Q: The target is a response regulator receiver domain-containing protein from Chitinophaga.

Target sequence: MDPALYSGRFQQISSKNVLVIDSDVVFGQAFKSALERVHFSVNLQQDADSALQLLHHHNYDLIILDSFWDPTSVEELVASIRNRCSAPIIVYATAGIGEIANKCRKAGAAAYLVKNSKDIPSLLVKIIALTSTQVEHRV

Starting minibinder: MSKEELAKEFLKSIEQMAKNAIEYLQSEPFSKERIEYALDAFEILLLEQLEDFVKKYGGYTDEEIKKIENTILDIVKTVRKILLGQ

A model of the two together, with the target as the first chain:
């Protein structure tokens, strides 16, 4: 019997490996720290090409992707990630709901969330609820 | 800003985070089990906010920190009651 079963449902969350792709050093590090506090294993990549390279050789349970990239569009990056793995992809953004969110979903993102640097706890609540819930065909 | 006013502003931010979490968790038909998982993580993260707050400003006694902590835990208890009936 796996001892983690005695620790309850929170141990289940802590077994997940997460790739976070975000060029914002300050937010990305705070977000990574928050995920680690709730027992995710996190790899933070600030460079999209480096992140795509990691997907060649590493398996992740979840991919979290910032929406701001230049010159590559976020939906192109979502498609590139989807072509390399089947893990759920969550996009987060400070703004830009609607058209960009729809393009991300069509490219293969499971969800599009608004990020608020002053409320990382709520962002993590959303991510945890989504990753322990089947996100029905929102891609 | 006084130590007391800083703590009140901090707790206002905690209450807003709780409100945002409730709004999201009520917006989709999440199972009670998934809400429970999310709220367990939420409690941990809010207590981390307190650790960061105390580190940033300093000057709080262990007793004062415990009172703020207990207020945060009461807020989370209210969130659980609203979402789970607990």
């Amino acid at each position: 019997m796996d001892p983690a079963l005695y620790s309850g449902r929170f141990q289940q969350i802590s077994s997940k490996n997460v790739l976070v792709i975000d060029s914002d050093v300050v937010f990305g590090q705070a977000f990574k720290s928050a995920l680690e506090r709730v027992h995710f294993s996190v790899n933070l990549q600030q460079d999209a090409d480096s992140a795509l390279q990691l997907l060649h050789h590493h398996n992740y349970d979840l991919i979290i992707l910032d929406s701001f990239w230049d010159p590559t569009s976020v939906e192109e990056l979502v498609a590139s990630i989807r072509n390399r793995c089947s893990a759920p992809i969550i996009v987060y953004a400070t703004a830009g709901i609607g058209e960009i969110a729809n393009k991300c979903r069509k490219a293969g993102a499971a969800a599009y969330l608004v990020k608020n640097s002053k409320d990382i706890p709520s962002l993590l609540v959303k991510i945890i609820a989504l990753t322990s819930t089947q996100v029905e065909h929102r891609v | 800003m006084s130590k007391e006013e800083l703590a009140k502003e901090f707790l206002k931010s905690i209450e807003q985070m709780a409100k945002n979490a409730i709004e999201y968790l009520q917006s989709e038909p999440f199972s009670k089990e998934r809400i429970e998982y999310a709220l367990d993580a939420f409690e941990i993260l809010l207590l981390e906010q307190l650790e960061d707050f105390v580190k940033k400003y300093g000057g709080y006694t262990d007793e004062e920190i415990k009172k703020i902590e207990n207020t945060i835990l009461d807020i989370v208890k209210t969130v659980r009651k609203i979402l789970l009936g607990q």

A: All structures and effects on binding discussed here are computed predictions, not measurements.

Q: The first trial is L45F. In the binder's second helix, L45 nestles among target residues A34, V38, P121 and L124. What happens?

A: The mutation is predicted to weaken binding greatly, so the starting design remains the baseline. The binder no longer has a reliable placement on the target. A rigid phenyl ring probably fits poorly in a hydrophobic patch that accommodates leucine.

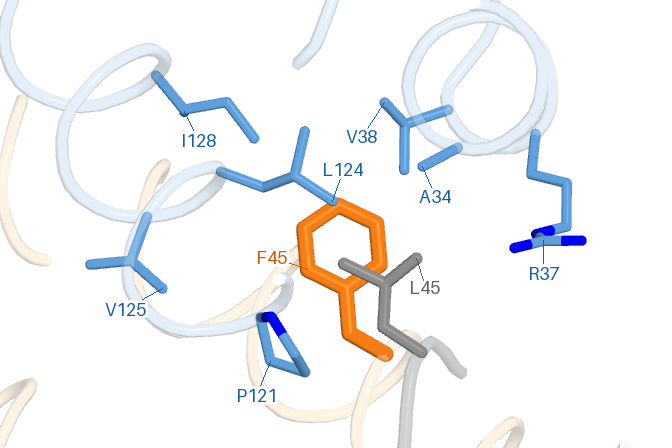
L45F, with the old side chain in gray, the new one in orange and target residues, including A34, V38, P121 and L124, in blue. Throughout, dashed lines are the polar contacts of just the one model drawn; the text goes by what most predictions agree on, which may be fewer bonds.

Q: What about L25K, in the first helix, where leucine rests against target V125?

A: This is predicted to weaken binding. Lysine finds no lasting partner, and binder M17 loses its backbone hydrogen bond to target S122. Although binder A21 and A38 now reach V125, that nonpolar surface seems better served by leucine than by a charged residue.

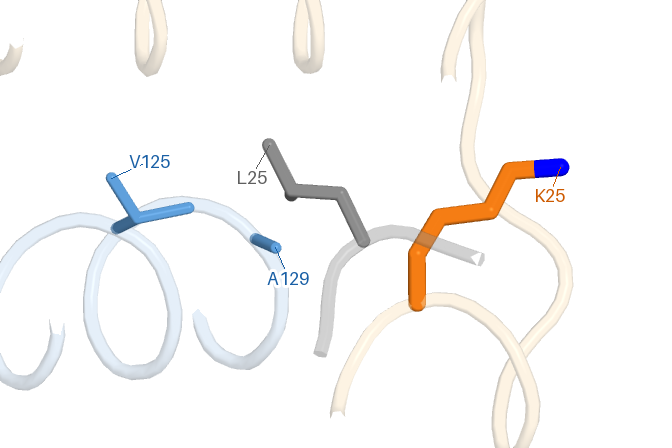
L25K beside target V125 and A129.

Q: Y24E+F30V changes a first-helix tyrosine lying against target K126 and a loop phenylalanine touching target A129. How does it fare?

A: Together they are expected to weaken binding. E24 keeps the K126 contact and adds a backbone hydrogen bond, but V30 only grazes A129. Losing aromatic surface may be the cost, though neither mutation is isolated.

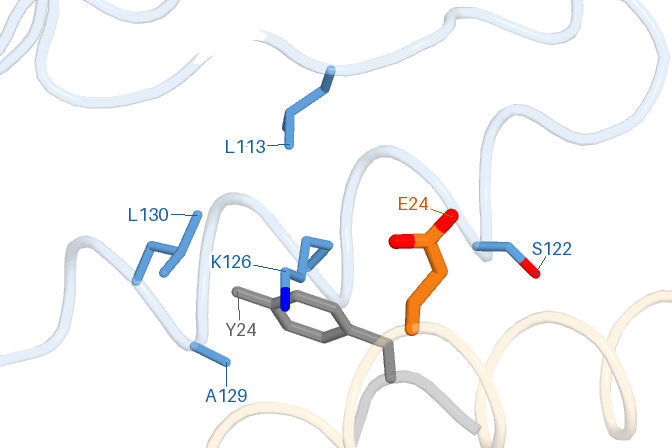
Y24E near target S122, K126 and L130.

Q: E36R reverses a second-helix charge that forms a salt bridge with target R9. Does that matter?

A: Predicted binding hardly changes, and the baseline stays. R36 makes no persistent target contact, suggesting that the salt bridge contributes little.

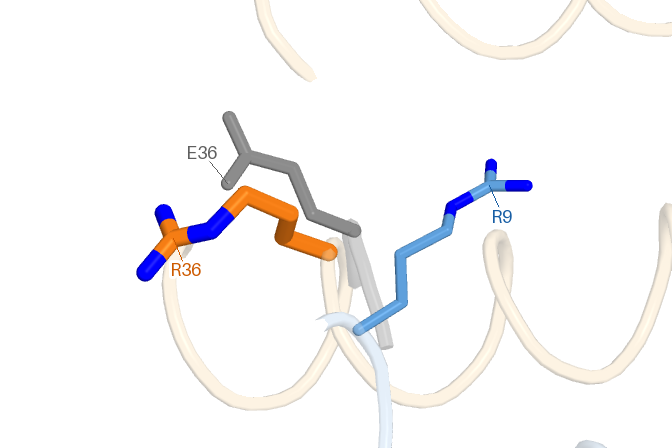
E36R beside target R9.

Q: Next is F30L+R34K. Binder F30 touches target A129, while R34, in the second helix, both contacts and hydrogen-bonds to target S132 and T133. What follows?

A: The pair is predicted to weaken binding sharply. L30 still meets A129 and K34 still meets S132, but the hydrogen bonds disappear. Lysine may be unable to replace arginine's branched array of donors, though the missing ring could matter as much or more.

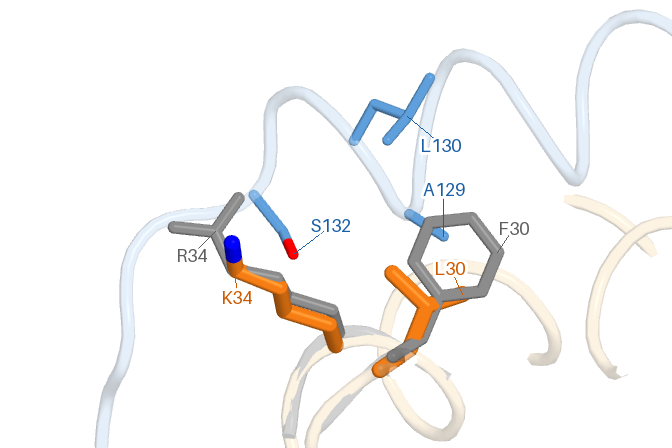
F30L+R34K near target A129, L130 and S132, with the old binder laid onto the new pose.

Q: Y24F removes the hydroxyl from the ring lying against target K126. What is the effect?

A: It is predicted to strengthen binding, and Y24F enters the baseline. F24 retains K126 and also reaches target L130, while binder A38 meets target V125. A less polar ring plausibly suits the surface formed by leucine and the hydrocarbon stem of lysine.

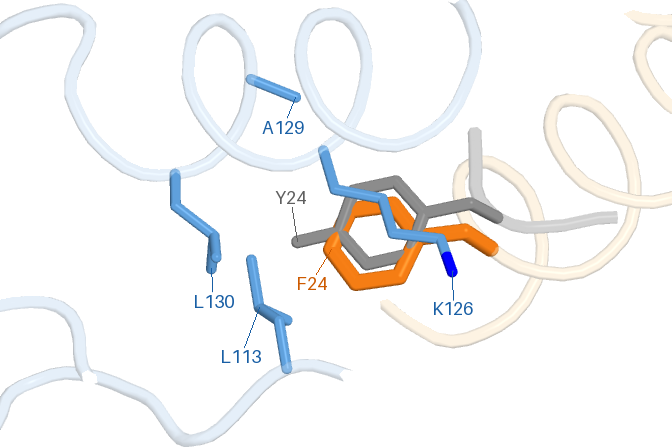
Y24F among target L113, K126, A129 and L130.

Q: L25V+E36R shortens the leucine on target V125 and reverses the charge paired with target R9. How does that compare?

A: Binding is expected to stay about level, so neither is kept. V25 just brushes V125, R36 has no regular partner, and binder R34 picks up target A129. Position 25 apparently tolerates a smaller hydrophobic residue more readily than lysine.

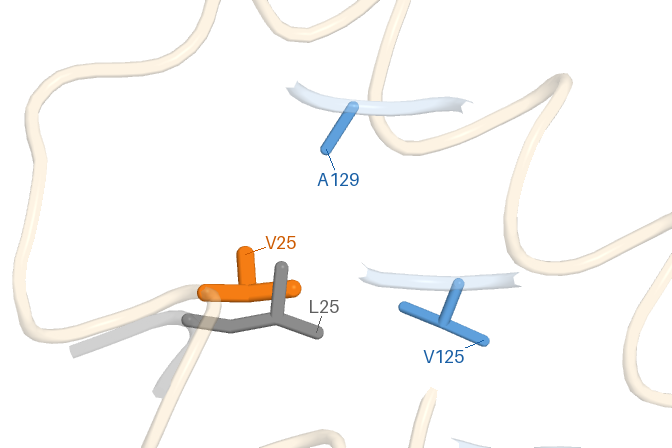
L25V beside target V125 and A129.

Q: And Q49E, where the second-helix glutamine leans on target P121?

A: Modelled binding is essentially unchanged, and the baseline keeps glutamine. E49 makes the same contact, probably because the two side chains have nearly the same shape.

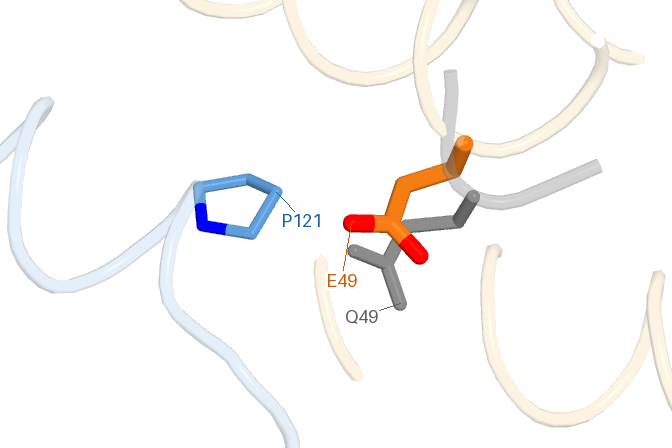
Q49E next to target P121.

Q: Consider E28L+Y37T. In the baseline, loop residue E28 skims target L130, and Y37, in the second helix, lies against target R9 and I13. What happens?

A: The combination is predicted to strengthen binding, and both join Y24F in the baseline. L28 meets target Y6 and F10, while T37 contacts target I128. Binder P29 and F30 also gather around F10, and binder R34 hydrogen-bonds to the backbone of target Q11. The new hydrophobic cluster likely helps, but the credit cannot be divided between the mutations.

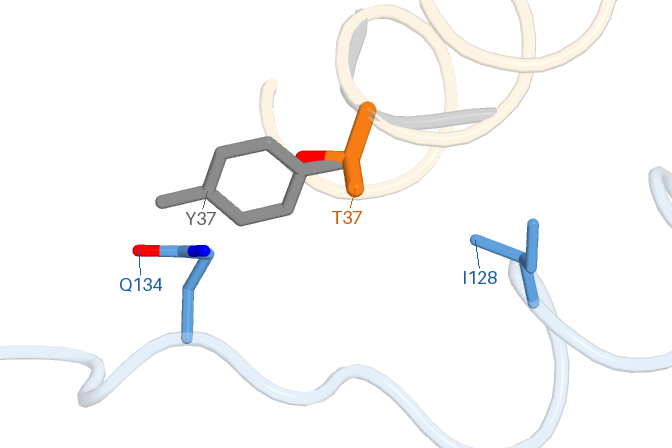
Y37T near target I128 and Q134, with the old binder laid onto the new pose.

Q: Binder R34 now touches target F10 and S132 and hydrogen-bonds to the target backbone at Q11, A129 and L130. What does R34E do?

A: The charge reversal is predicted to weaken binding. E34 keeps S132 and forms a salt bridge with target R9, but the binder shifts and its loop leaves F10. Glutamate cannot donate hydrogen bonds to backbone carbonyls, and the new ion pair apparently fails to compensate.

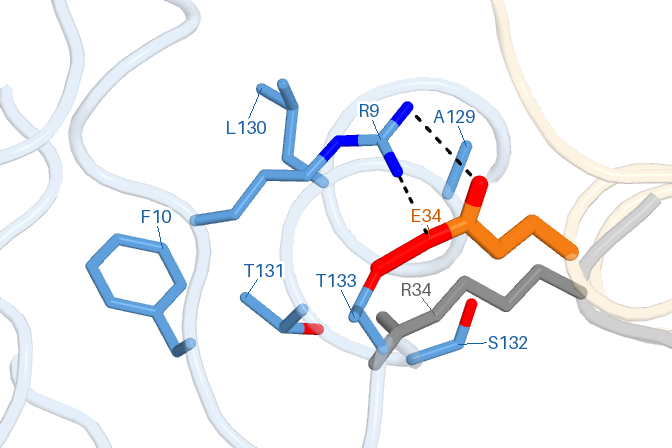
R34E with target R9, F10, A129, L130 and S132.

Q: F24M+F42Y alters the ring on target K126 and L130 and a second-helix ring on target P121 and V125. What is the result?

A: These mutations are expected to weaken binding substantially. M24 holds only K126, while Y42 keeps both partners. The binder moves, separating its M17, A21 and L28 from target P121, V125 and F10, respectively. The lost ring, a hydroxyl on a nonpolar surface, or both may be responsible.

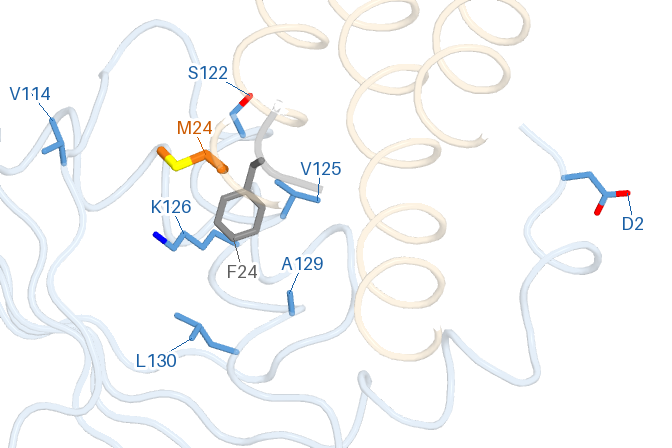
F24M near target V125, K126 and L130.

Q: How about F30R+Q49N? Binder F30 now sits among target F10, A129 and L130, and Q49 touches target P121.

A: The prediction is that they weaken binding. R30 has no settled contact, N49 scarcely reaches P121, and the binder repositions with its loop off F10. Binder D40 gains target R9 and F10, seemingly too little to replace the cluster, although the shorter N49 may also contribute.

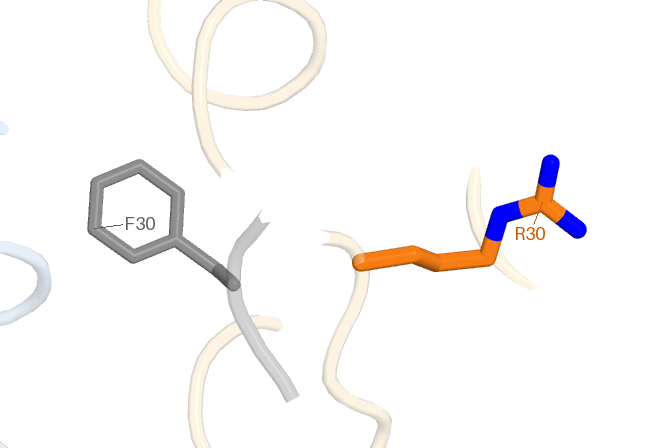
F30R, with the old binder laid onto the new pose and no target residue close enough to be drawn.

Q: What does F30L do alone, at that same site among target F10, A129 and L130?

A: On its own, it is predicted to weaken binding severely. L30 retains only a glancing contact with A129, and binder L28 and P29 lose F10 too. Hydrophobicity alone seems insufficient, and the broad, flat ring may organize the loop. The contacts do not explain why this costs more than the pair containing arginine.

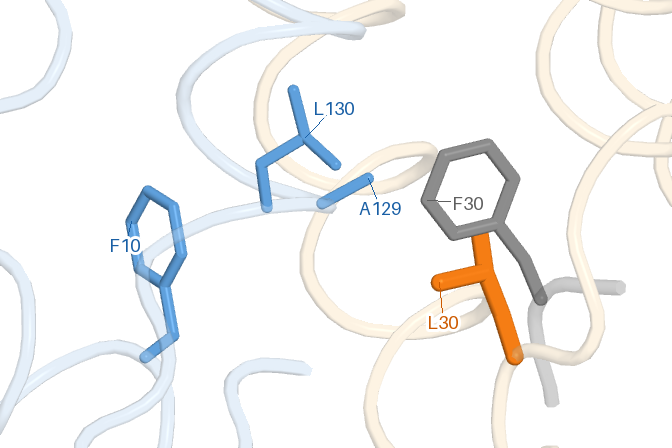
F30L among target F10, A129 and L130.

Q: F30Y+L45A adds a hydroxyl to that ring and trims the leucine among target A34, V38, P121 and L124. Where does that lead?

A: The pair is modelled to weaken binding. Y30 keeps only target A129, A45 keeps only P121, and the binder shifts, releasing target F10 from the loop. Alanine probably underfills its site, and the hydroxyl may disturb the cluster, but the effects cannot be separated.

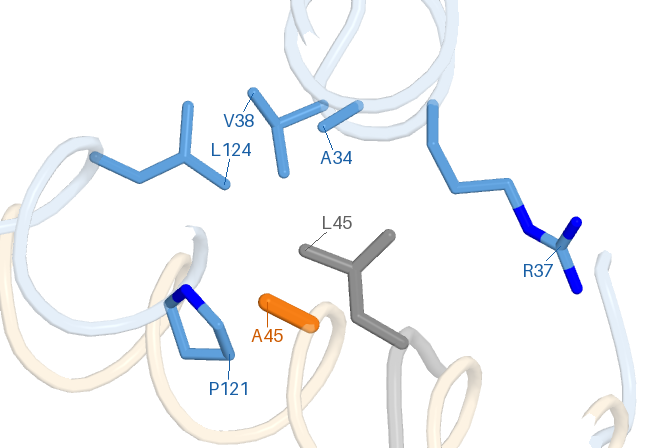
L45A with target A34, V38, P121 and L124.

Q: And L45Y, replacing that same leucine at target A34, V38, P121 and L124?

A: Tyrosine is predicted to weaken binding markedly. It keeps those contacts except V38, while the binder's loop loses target F10. Taken with L45F, this suggests that an aromatic ring here upsets the seating of the wider interface.

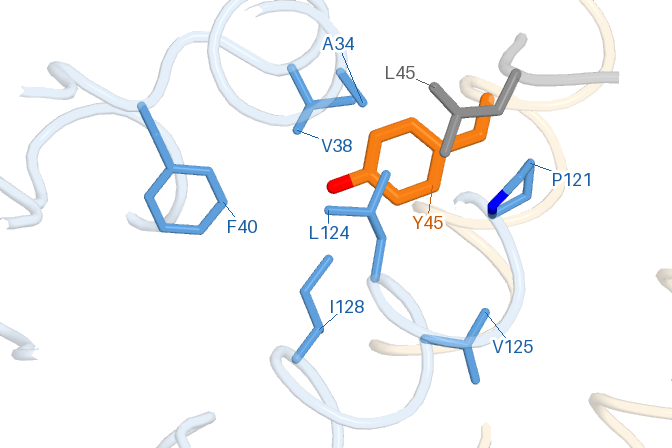
L45Y surrounded by target A34, V38, F40, P121 and L124.

Q: F24S+S27Y changes two first-helix residues, F24 on target K126 and L130, and S27, which has no consistent contact. What comes of it?

A: The exchange is expected to weaken binding. S24 touches K126 and makes a backbone hydrogen bond to it, but loses L130. Y27 finds no stable partner, and the loop parts from target F10. A ring at 27 apparently cannot stand in for one at 24.

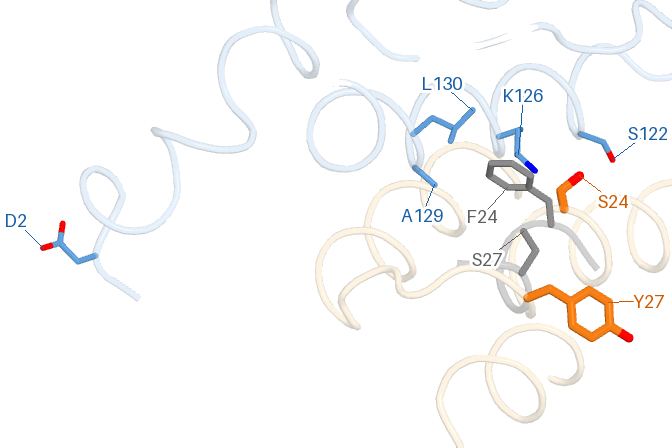
F24S+S27Y near target S122, K126, A129 and L130.

Q: R34Q+F42M replaces the arginine bonded to the target backbone at Q11, A129 and L130, and the ring on target P121 and V125. How does it do?

A: It is predicted to weaken binding. Q34 hydrogen-bonds to the target backbone at A129 and S132, M42 keeps only V125, and binder L28 and P29 lose target F10. Glutamine's shorter reach and methionine's narrower surface are both plausible causes.

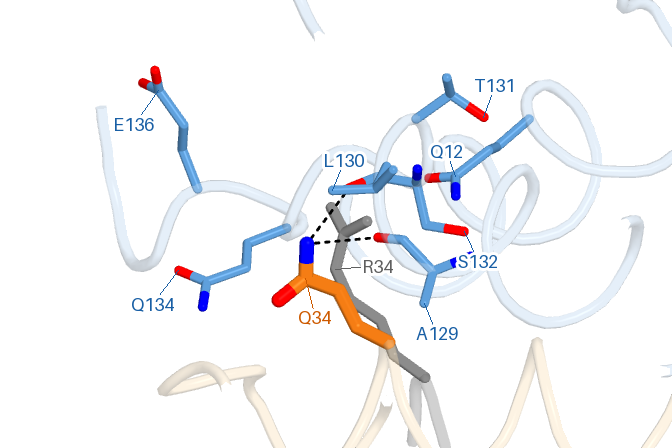
R34Q beside target Q12, A129, L130 and S132.

Q: What about F30D+L45S, changing the ring at target F10, A129 and L130 and the leucine at target A34, V38, P121 and L124?

A: These too are predicted to weaken binding. D30 makes no sustained contact, S45 touches only P121, and binder R34 loses its hydrogen bonds to target Q11 and L130. Small polar groups probably cover these nonpolar patches poorly. Why the penalty is milder than for F30L alone is unclear from the contacts.

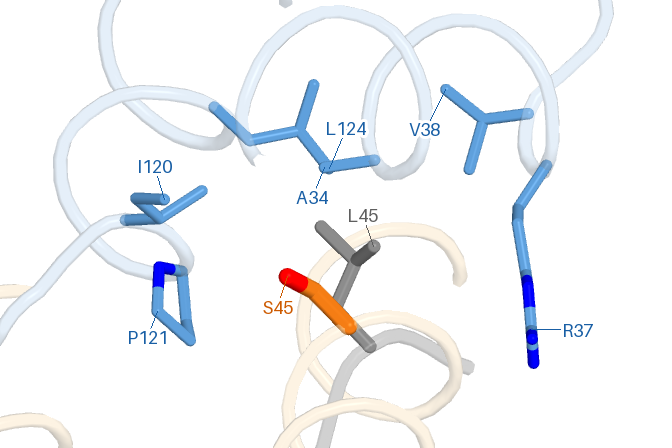
L45S among target A34, V38, P121 and L124.

Q: A41E+L46H changes second-helix residues touching target V38 and P121, respectively. What is predicted?

A: They are predicted to weaken binding drastically. No dependable bound arrangement emerges, so new contacts cannot be assigned. Burying a charge where alanine sits could be costly, as could placing polar histidine against the proline.

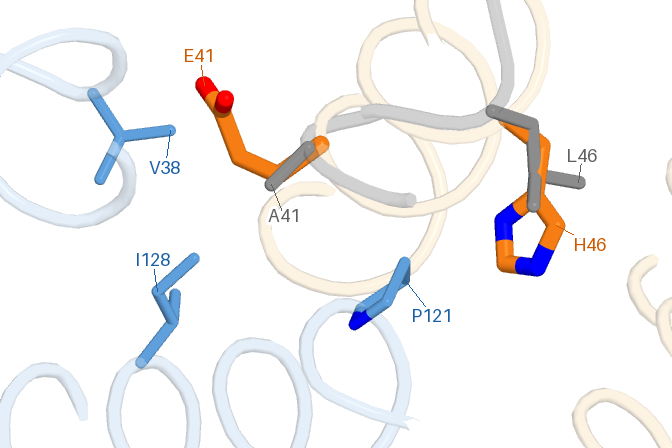
A41E+L46H near target V38, P121 and I128.

Q: Which design comes out best overall?

A: The baseline carrying Y24F+E28L+Y37T does. Together these mutations are predicted to strengthen binding greatly over the starting design, and the interface is modelled with confidence.

Final sequence: MSKEELAKEFLKSIEQMAKNAIEFLQSLPFSKERIETALDAFEILLLEQLEDFVKKYGGYTDEEIKKIENTILDIVKTVRKILLGQ

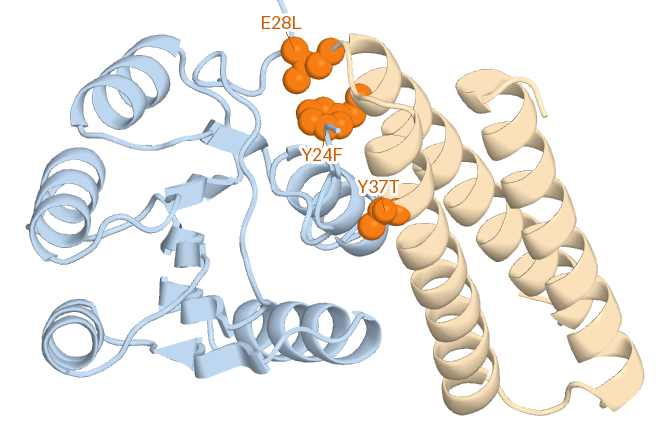
The whole final complex, with the target pale blue, the binder pale orange and the side chains changed by Y24F+E28L+Y37T as orange spheres.

Q: What does this target want from a binder?

A: The predictions favor closely fitted hydrophobic side chains. Single mutations support leucine at binder position 45 against target A34, V38, P121 and L124, phenylalanine at 30 against target F10, A129 and L130, and phenylalanine at 24 against target K126 and L130. The main polar anchor appears to be arginine at 34, donating hydrogen bonds to the target backbone.

Binder L28 and T37 are favored as a pair, with the loop gathered around target F10. Keeping binder A41 small, F42 a plain aromatic ring and L46 nonpolar also looks sensible, though that evidence comes only from paired mutations. There is more latitude at 36 and 49, and 25 accepts valine.

The predictions argue against aromatic rings at binder position 45, leucine at 30, lysine at 25 and glutamate at 34. They also disfavor giving up hydrophobic coverage, even when a new salt bridge or hydrogen bond appears in return.